Researcher: The target is a Bdellovibrionota protein annotated as containing a formamidopyrimidine-DNA glycosylase catalytic domain, and the binder is a nanobody.

Target: MKTVIIVSKCSRIIKLNSTEDWFEFHFKGVCAGEALRKVRLKGRKDFNIRLGEEYLMFVSLISCAGGVFTGEILKLKALAECWDRS

Starting nanobody: QVQLVESGGGSVQAGGSLRLSCAASGTTSIIKSYGWFRQAPGKEREGVAALLIAVGFTYYADSVKGRFTVSLDNAKNTVYLQMNSLKPEDTALYYCAASSGAHISLEVQGIYDYWGQGTQVTVSA

Predicted complex (target, then binder):
Amino acid sequence: MKTVIIVSKCSRIIKLNSTEDWFEFHFKGVCAGEALRKVRLKGRKDFNIRLGEEYLMFVSLISCAGGVFTGEILKLKALAECWDRS
Amino acid sequence: QVQLVESGGGSVQAGGSLRLSCAASGTTSIIKSYGWFRQAPGKEREGVAALLIAVGFTYYADSVKGRFTVSLDNAKNTVYLQMNSLKPEDTALYYCAASSGAHISLEVQGIYDYWGQGTQVTVSA
């Protein structure tokens, strides 16, 4: 399983089903020759991801196309909770 | 716009130590992460260690945990890989990589925008 660790702020939440949502984050990179501006990640609702909050996320990548990576959040940590400015 | 130059490679006996350096130049302010990769003859290039700069988060391959340490000297724009307790299986060409995004991976190499030419590490029994 290929894993990417990402630190980014949640920019959009898109409803998916009763237990999961899609979450968008800013993401800079190149996939198959295409520049990427964002990543769209499936995540459990009980992760309690909020718009504008920053997270360190362990992500499995599913696909990349059209300037968007799609993946799943395996686990995460809210930076406001763990990263005091010191 | 970023150039990476590795140095510090060489030959050492098993149990020894080496410190690799990766000096970044050019538009270094855009760099958000670094990675160290290695490739042994006849094998695929594999991730060894990585660093997310802003949060100081480091991540290591299981095969090097406890033996290798990545660190950054921000003033010199230089990332280091301290390699202790070296083993013959650590023999490889070691590459430094950097990304303008706040992300790292030991498996997904395409997230890194900039790569060095590599420095050889040889560990004899």

Numbering each chain sequentially, where is the site?

Modeller: It centres on the target's largely hydrophobic strand from Lys2 to Val7, with the Phe27 to Gly33 loop, Glu54, Leu56, Phe58 and Leu79 nearby. The nanobody's CDR3 pairs with that strand, and CDR2 lies alongside. All structures and binding effects here are a model's predictions, plausible but unmeasured.

Researcher: Each trial mutates the parent sequence, the best design so far. What does His103Asp do in CDR3?

Modeller: By the model, it is about as likely to bind, so the parent sequence stays. Aspartate keeps histidine's contacts with target Ile6 and Phe27 and adds Val4, but loses a hydrogen bond to the Lys28 backbone. Binder Asp113 also gains target Val30, so the changes may cancel.

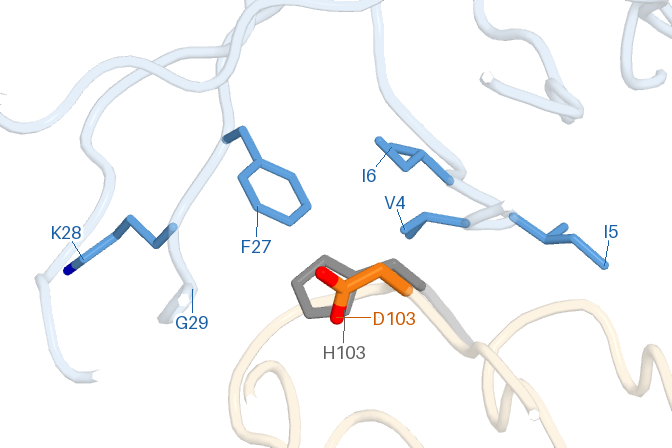
His103Asp near target Val4, Ile6, Phe27 and Lys28, with the old side chain gray, the new orange and the target blue. Each close-up shows one of several predicted models, with close polar atoms joined by dashes; the discussion ignores those that don't recur across predictions.

Researcher: And Ile104Phe, next door?

Modeller: The model finds it far less likely to bind. Phenylalanine preserves the backbone hydrogen bond and packing with target Ile5, but binder Phe57 loses touch with Ile5. The ring may crowd a spot that CDR2 and CDR3 share.

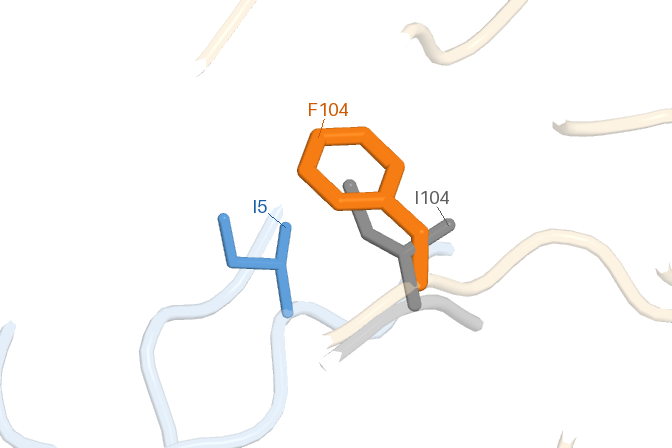
Ile104Phe beside target Ile5.

Researcher: What about Ser105His?

Modeller: Binding becomes far less likely in the prediction. Serine hydrogen-bonds to the target's Thr3 backbone and rests against Val4. With histidine, the model cannot place the nanobody reliably, perhaps because only a small side chain fits so near the strand.

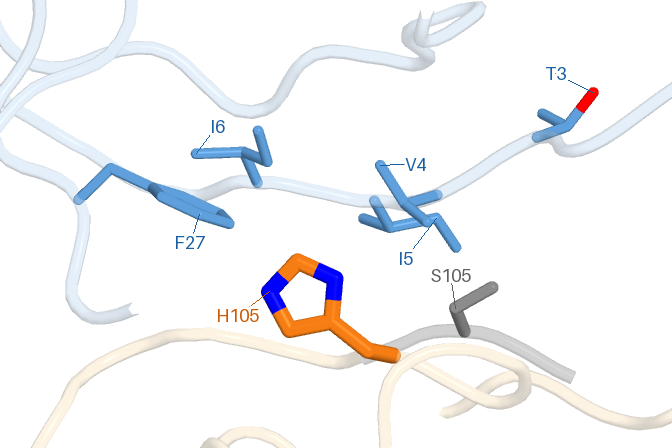
Ser105His near target Thr3 and Val4.

Researcher: How does Ala54Lys/Ala102Asn fare, spanning CDR2 and CDR3?

Modeller: It is more likely to bind, by the model, and becomes the parent sequence. Alanine at 54 has no consistent partner, whereas lysine forms a salt bridge with target Glu54. Asn102 keeps alanine's backbone hydrogen bond and packing with target Val7. The charge pair is a plausible cause, but neither mutation is tested alone.

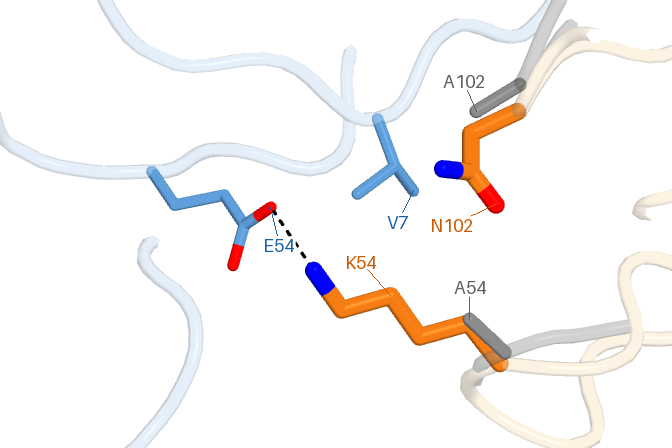
Ala54Lys/Ala102Asn with target Val7 and Glu54.

Researcher: What happens with Ser100Asp/Leu106Ile in CDR3?

Modeller: The predicted chance of binding hardly moves, and neither mutation is kept. Position 100 trades a hydrogen bond to target Lys28 for a salt bridge and packing. Leu106 only grazes target Thr3, and isoleucine has no lasting contact.

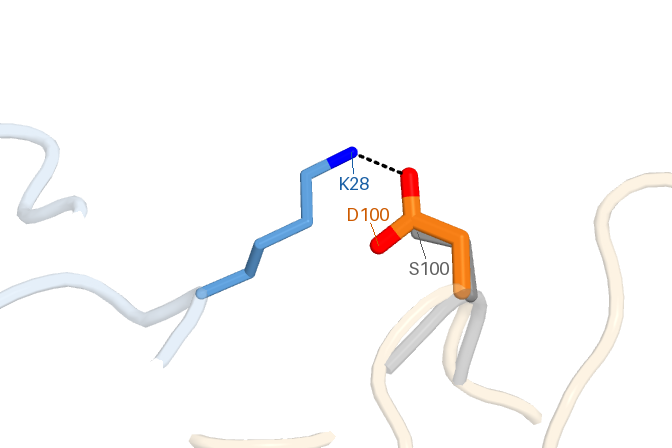
Ser100Asp beside target Lys28.

Researcher: And Val55Met/Phe57Met in CDR2?

Modeller: That pair is less likely to bind, the model says. Met55 keeps target Leu79 and adds Leu56. Met57 holds Ile5 and Leu56, but both it and binder Tyr59 lose target Phe58. New contacts appear elsewhere, so the cause is unclear.

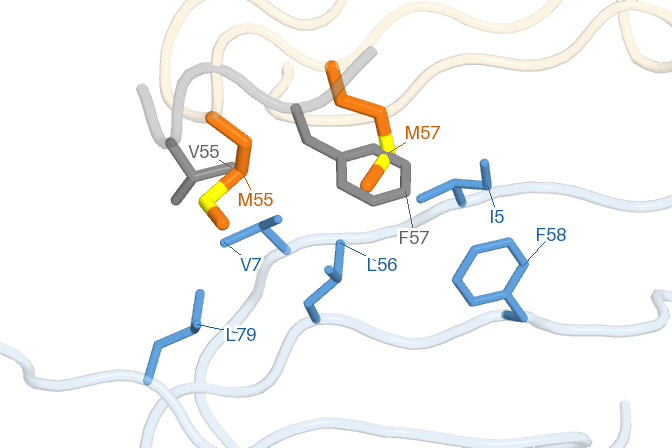
Val55Met/Phe57Met among target Ile5, Leu56, Phe58 and Leu79.

Researcher: What of Ser100Thr/Ile104Tyr?

Modeller: The model makes binding far less likely. Threonine retains the hydrogen bond to target Lys28, and tyrosine the contacts with Ile5, but binder Phe57 again loses Ile5. The resemblance to Ile104Phe points to the ring, though this trial cannot separate the mutations.

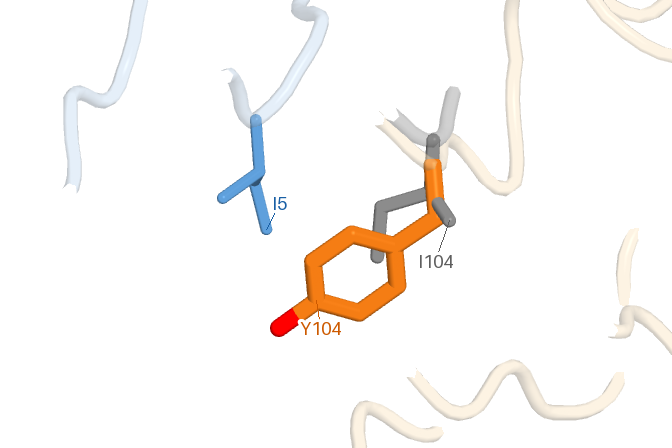
Ile104Tyr beside target Ile5.

Researcher: How about Leu52Tyr/Phe57Met in CDR2?

Modeller: It comes out of the model far less likely to bind. Leucine just brushes target Ile5 and Val7, while tyrosine presses against Val7. Met57 again lacks Phe58, and binder Asn102 gains hydrogen bonds to the target backbone. Tyrosine could be too bulky, but the contacts do not explain so large a drop.

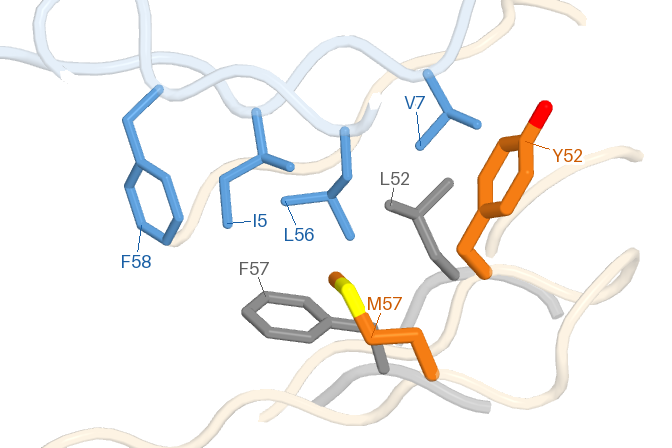
Leu52Tyr/Phe57Met with target Ile5, Val7, Leu56 and Phe58.

Researcher: And Ser100Asp by itself?

Modeller: Binding is about equally likely, by the model, and the parent sequence stands. A salt bridge again replaces the hydrogen bond to target Lys28. The attraction may only repay the cost of stripping water from both charges.

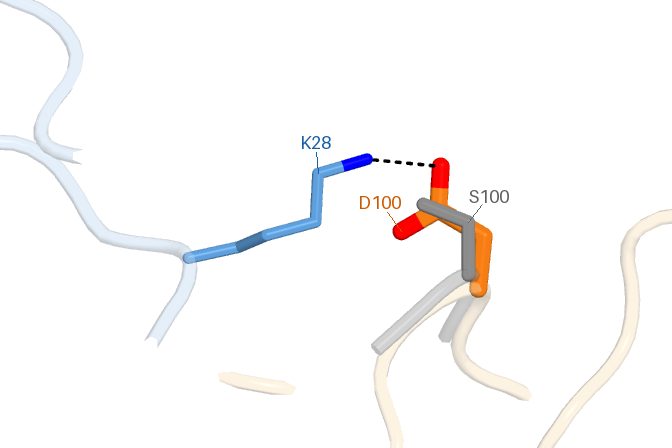
Ser100Asp with target Lys28.

Researcher: What does Ile104Trp do?

Modeller: This nanobody is predicted to be far less likely to bind. Where isoleucine pairs and packs with target Ile5, tryptophan leaves no dependable binding geometry. All the aromatic variants here fare badly, which suggests limited room.

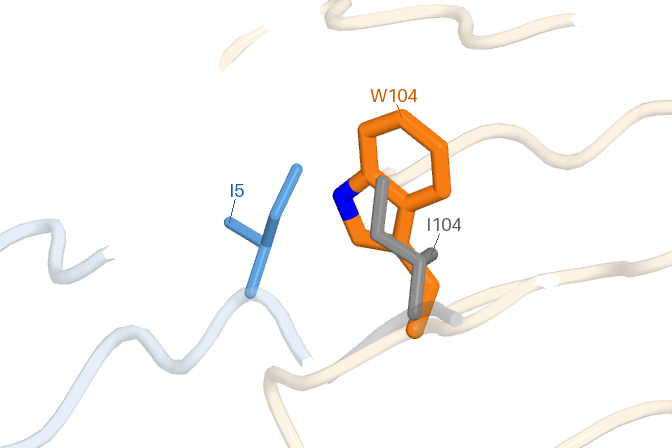
Ile104Trp near target Ile5.

Researcher: And Ser105Asp/Glu107Tyr in CDR3?

Modeller: Far less likely to bind, by the model. Both original residues hydrogen-bond to the target's Thr3 backbone, with serine against Val4 and glutamate against Lys2. The mutant has no trustworthy placement. Either mutation could disrupt this end of the pairing.

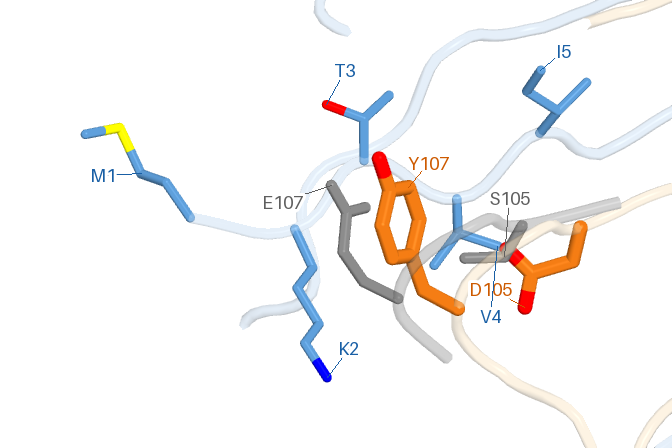
Ser105Asp/Glu107Tyr along target Lys2, Thr3 and Val4.

Researcher: How does Lys54Leu/Tyr59Phe do in CDR2?

Modeller: The model rates it less likely to bind. Leucine gives up the salt bridge to target Glu54 for glancing contacts with Val7, Leu79 and Trp83. Phe59 keeps target Ile5 but loses Phe58. The result fits a useful charge pair without isolating it.

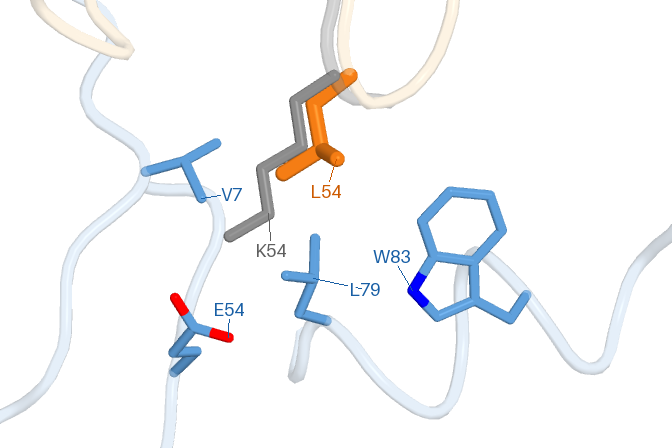
Lys54Leu near target Val7, Glu54, Leu79 and Trp83.

Researcher: What about Asn102His in CDR3?

Modeller: Binding is more likely, by the model, making this the parent sequence. Histidine keeps the same contacts with target Val7. Elsewhere, binder Val55 reaches Val7, Gly110 forms a backbone hydrogen bond with target Ala32, and Asp113 meets target Val30, while Ser100 releases Lys28. The benefit may come from CDR3 settling differently.

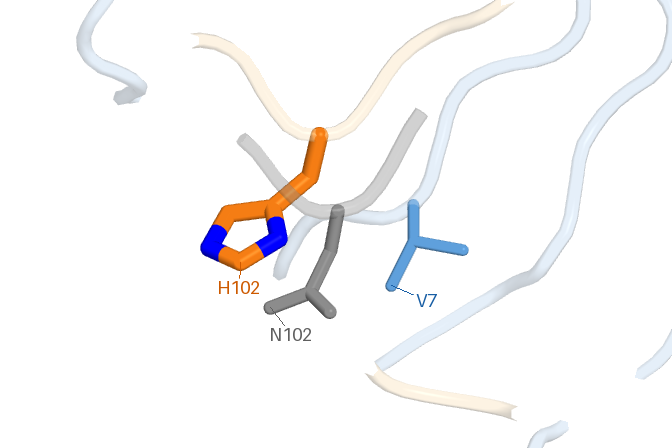
Asn102His beside target Val7.

Researcher: And Ile111Lys, further along CDR3?

Modeller: The model judges it far less likely to bind. Isoleucine lightly touches target Val4, Val30 and Cys31. Lysine lies against Val4 and Phe27, and the contacts just gained by binder Val55, Gly110 and Asp113 disappear. A charge in these nonpolar surroundings probably unsettles the loop.

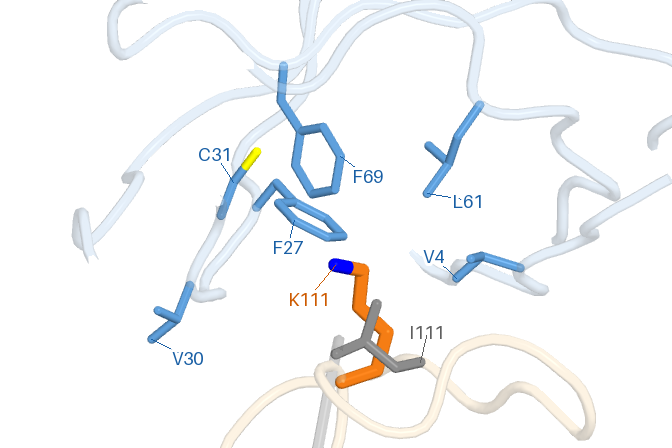
Ile111Lys among target Val4, Phe27, Val30 and Cys31.

Researcher: What does His103Ile give?

Modeller: A design more likely to bind, according to the model, and a new parent sequence. Isoleucine keeps target Ile6 and Phe27 and adds Val4. Aspartate also reaches Val4 without benefit, albeit in an earlier background, so hydrophobic character probably matters more than the extra contact.

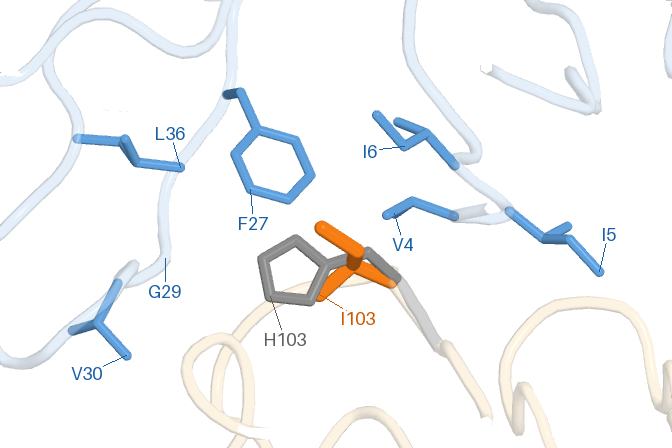
His103Ile among target Val4, Ile6 and Phe27.

Researcher: And Phe57Gln/Tyr59Phe in CDR2?

Modeller: It is about as likely to bind, by the model, and is not kept. Gln57 retains target Ile5 but loses Leu56 and Phe58, while Phe59 keeps Ile5 and swaps Phe58 for Thr3. Contact with Phe58 thus seems dispensable here, which cautions against blaming the earlier drops on its loss.

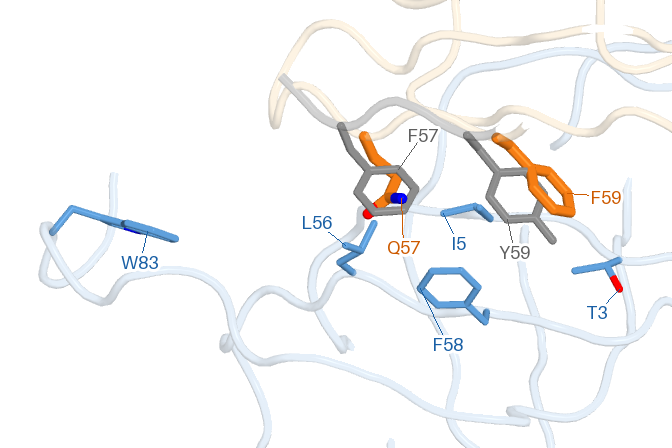
Phe57Gln/Tyr59Phe with target Thr3, Ile5, Leu56 and Phe58.

Researcher: Which design is best overall?

Modeller: The one carrying Ala54Lys/Ala102His/His103Ile. By the model, it is far more likely to bind than the start, and its interface is predicted with confidence.

Final nanobody: QVQLVESGGGSVQAGGSLRLSCAASGTTSIIKSYGWFRQAPGKEREGVAALLIKVGFTYYADSVKGRFTVSLDNAKNTVYLQMNSLKPEDTALYYCAASSGHIISLEVQGIYDYWGQGTQVTVSA

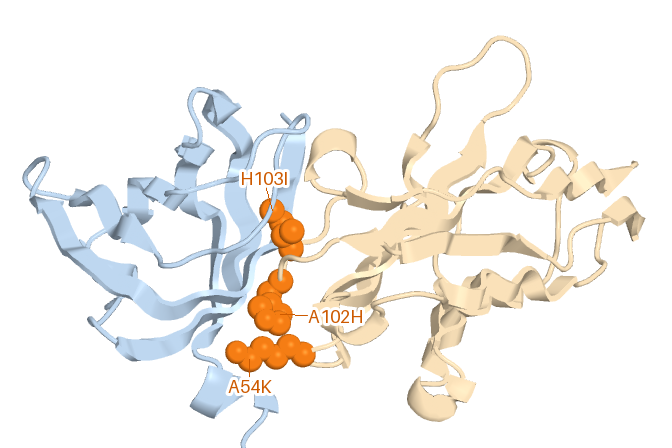
The final complex, with the target pale blue, the binder pale orange and side chains that differ from the start as orange spheres.

Researcher: So what does this target want from a binder?

Modeller: The predictions favor a CDR3 paired closely with the target's first strand, with His102 at Val7, the nonaromatic Ile104 at Ile5, and a small Ser105 plus Glu107 bonding to the Thr3 backbone. They favor hydrophobic side chains at 103, facing target Val4, Ile6 and Phe27, and at 111, beside Cys31. In CDR2 they lean toward lysine at 54 opposite target Glu54, with Leu52 and Val55 retained, though that evidence comes from paired mutations. Binder positions 57, 59 and 100 tolerate some change. The things to avoid are aromatic rings at 104, a positive charge at 111 and, probably, anything larger than serine at 105.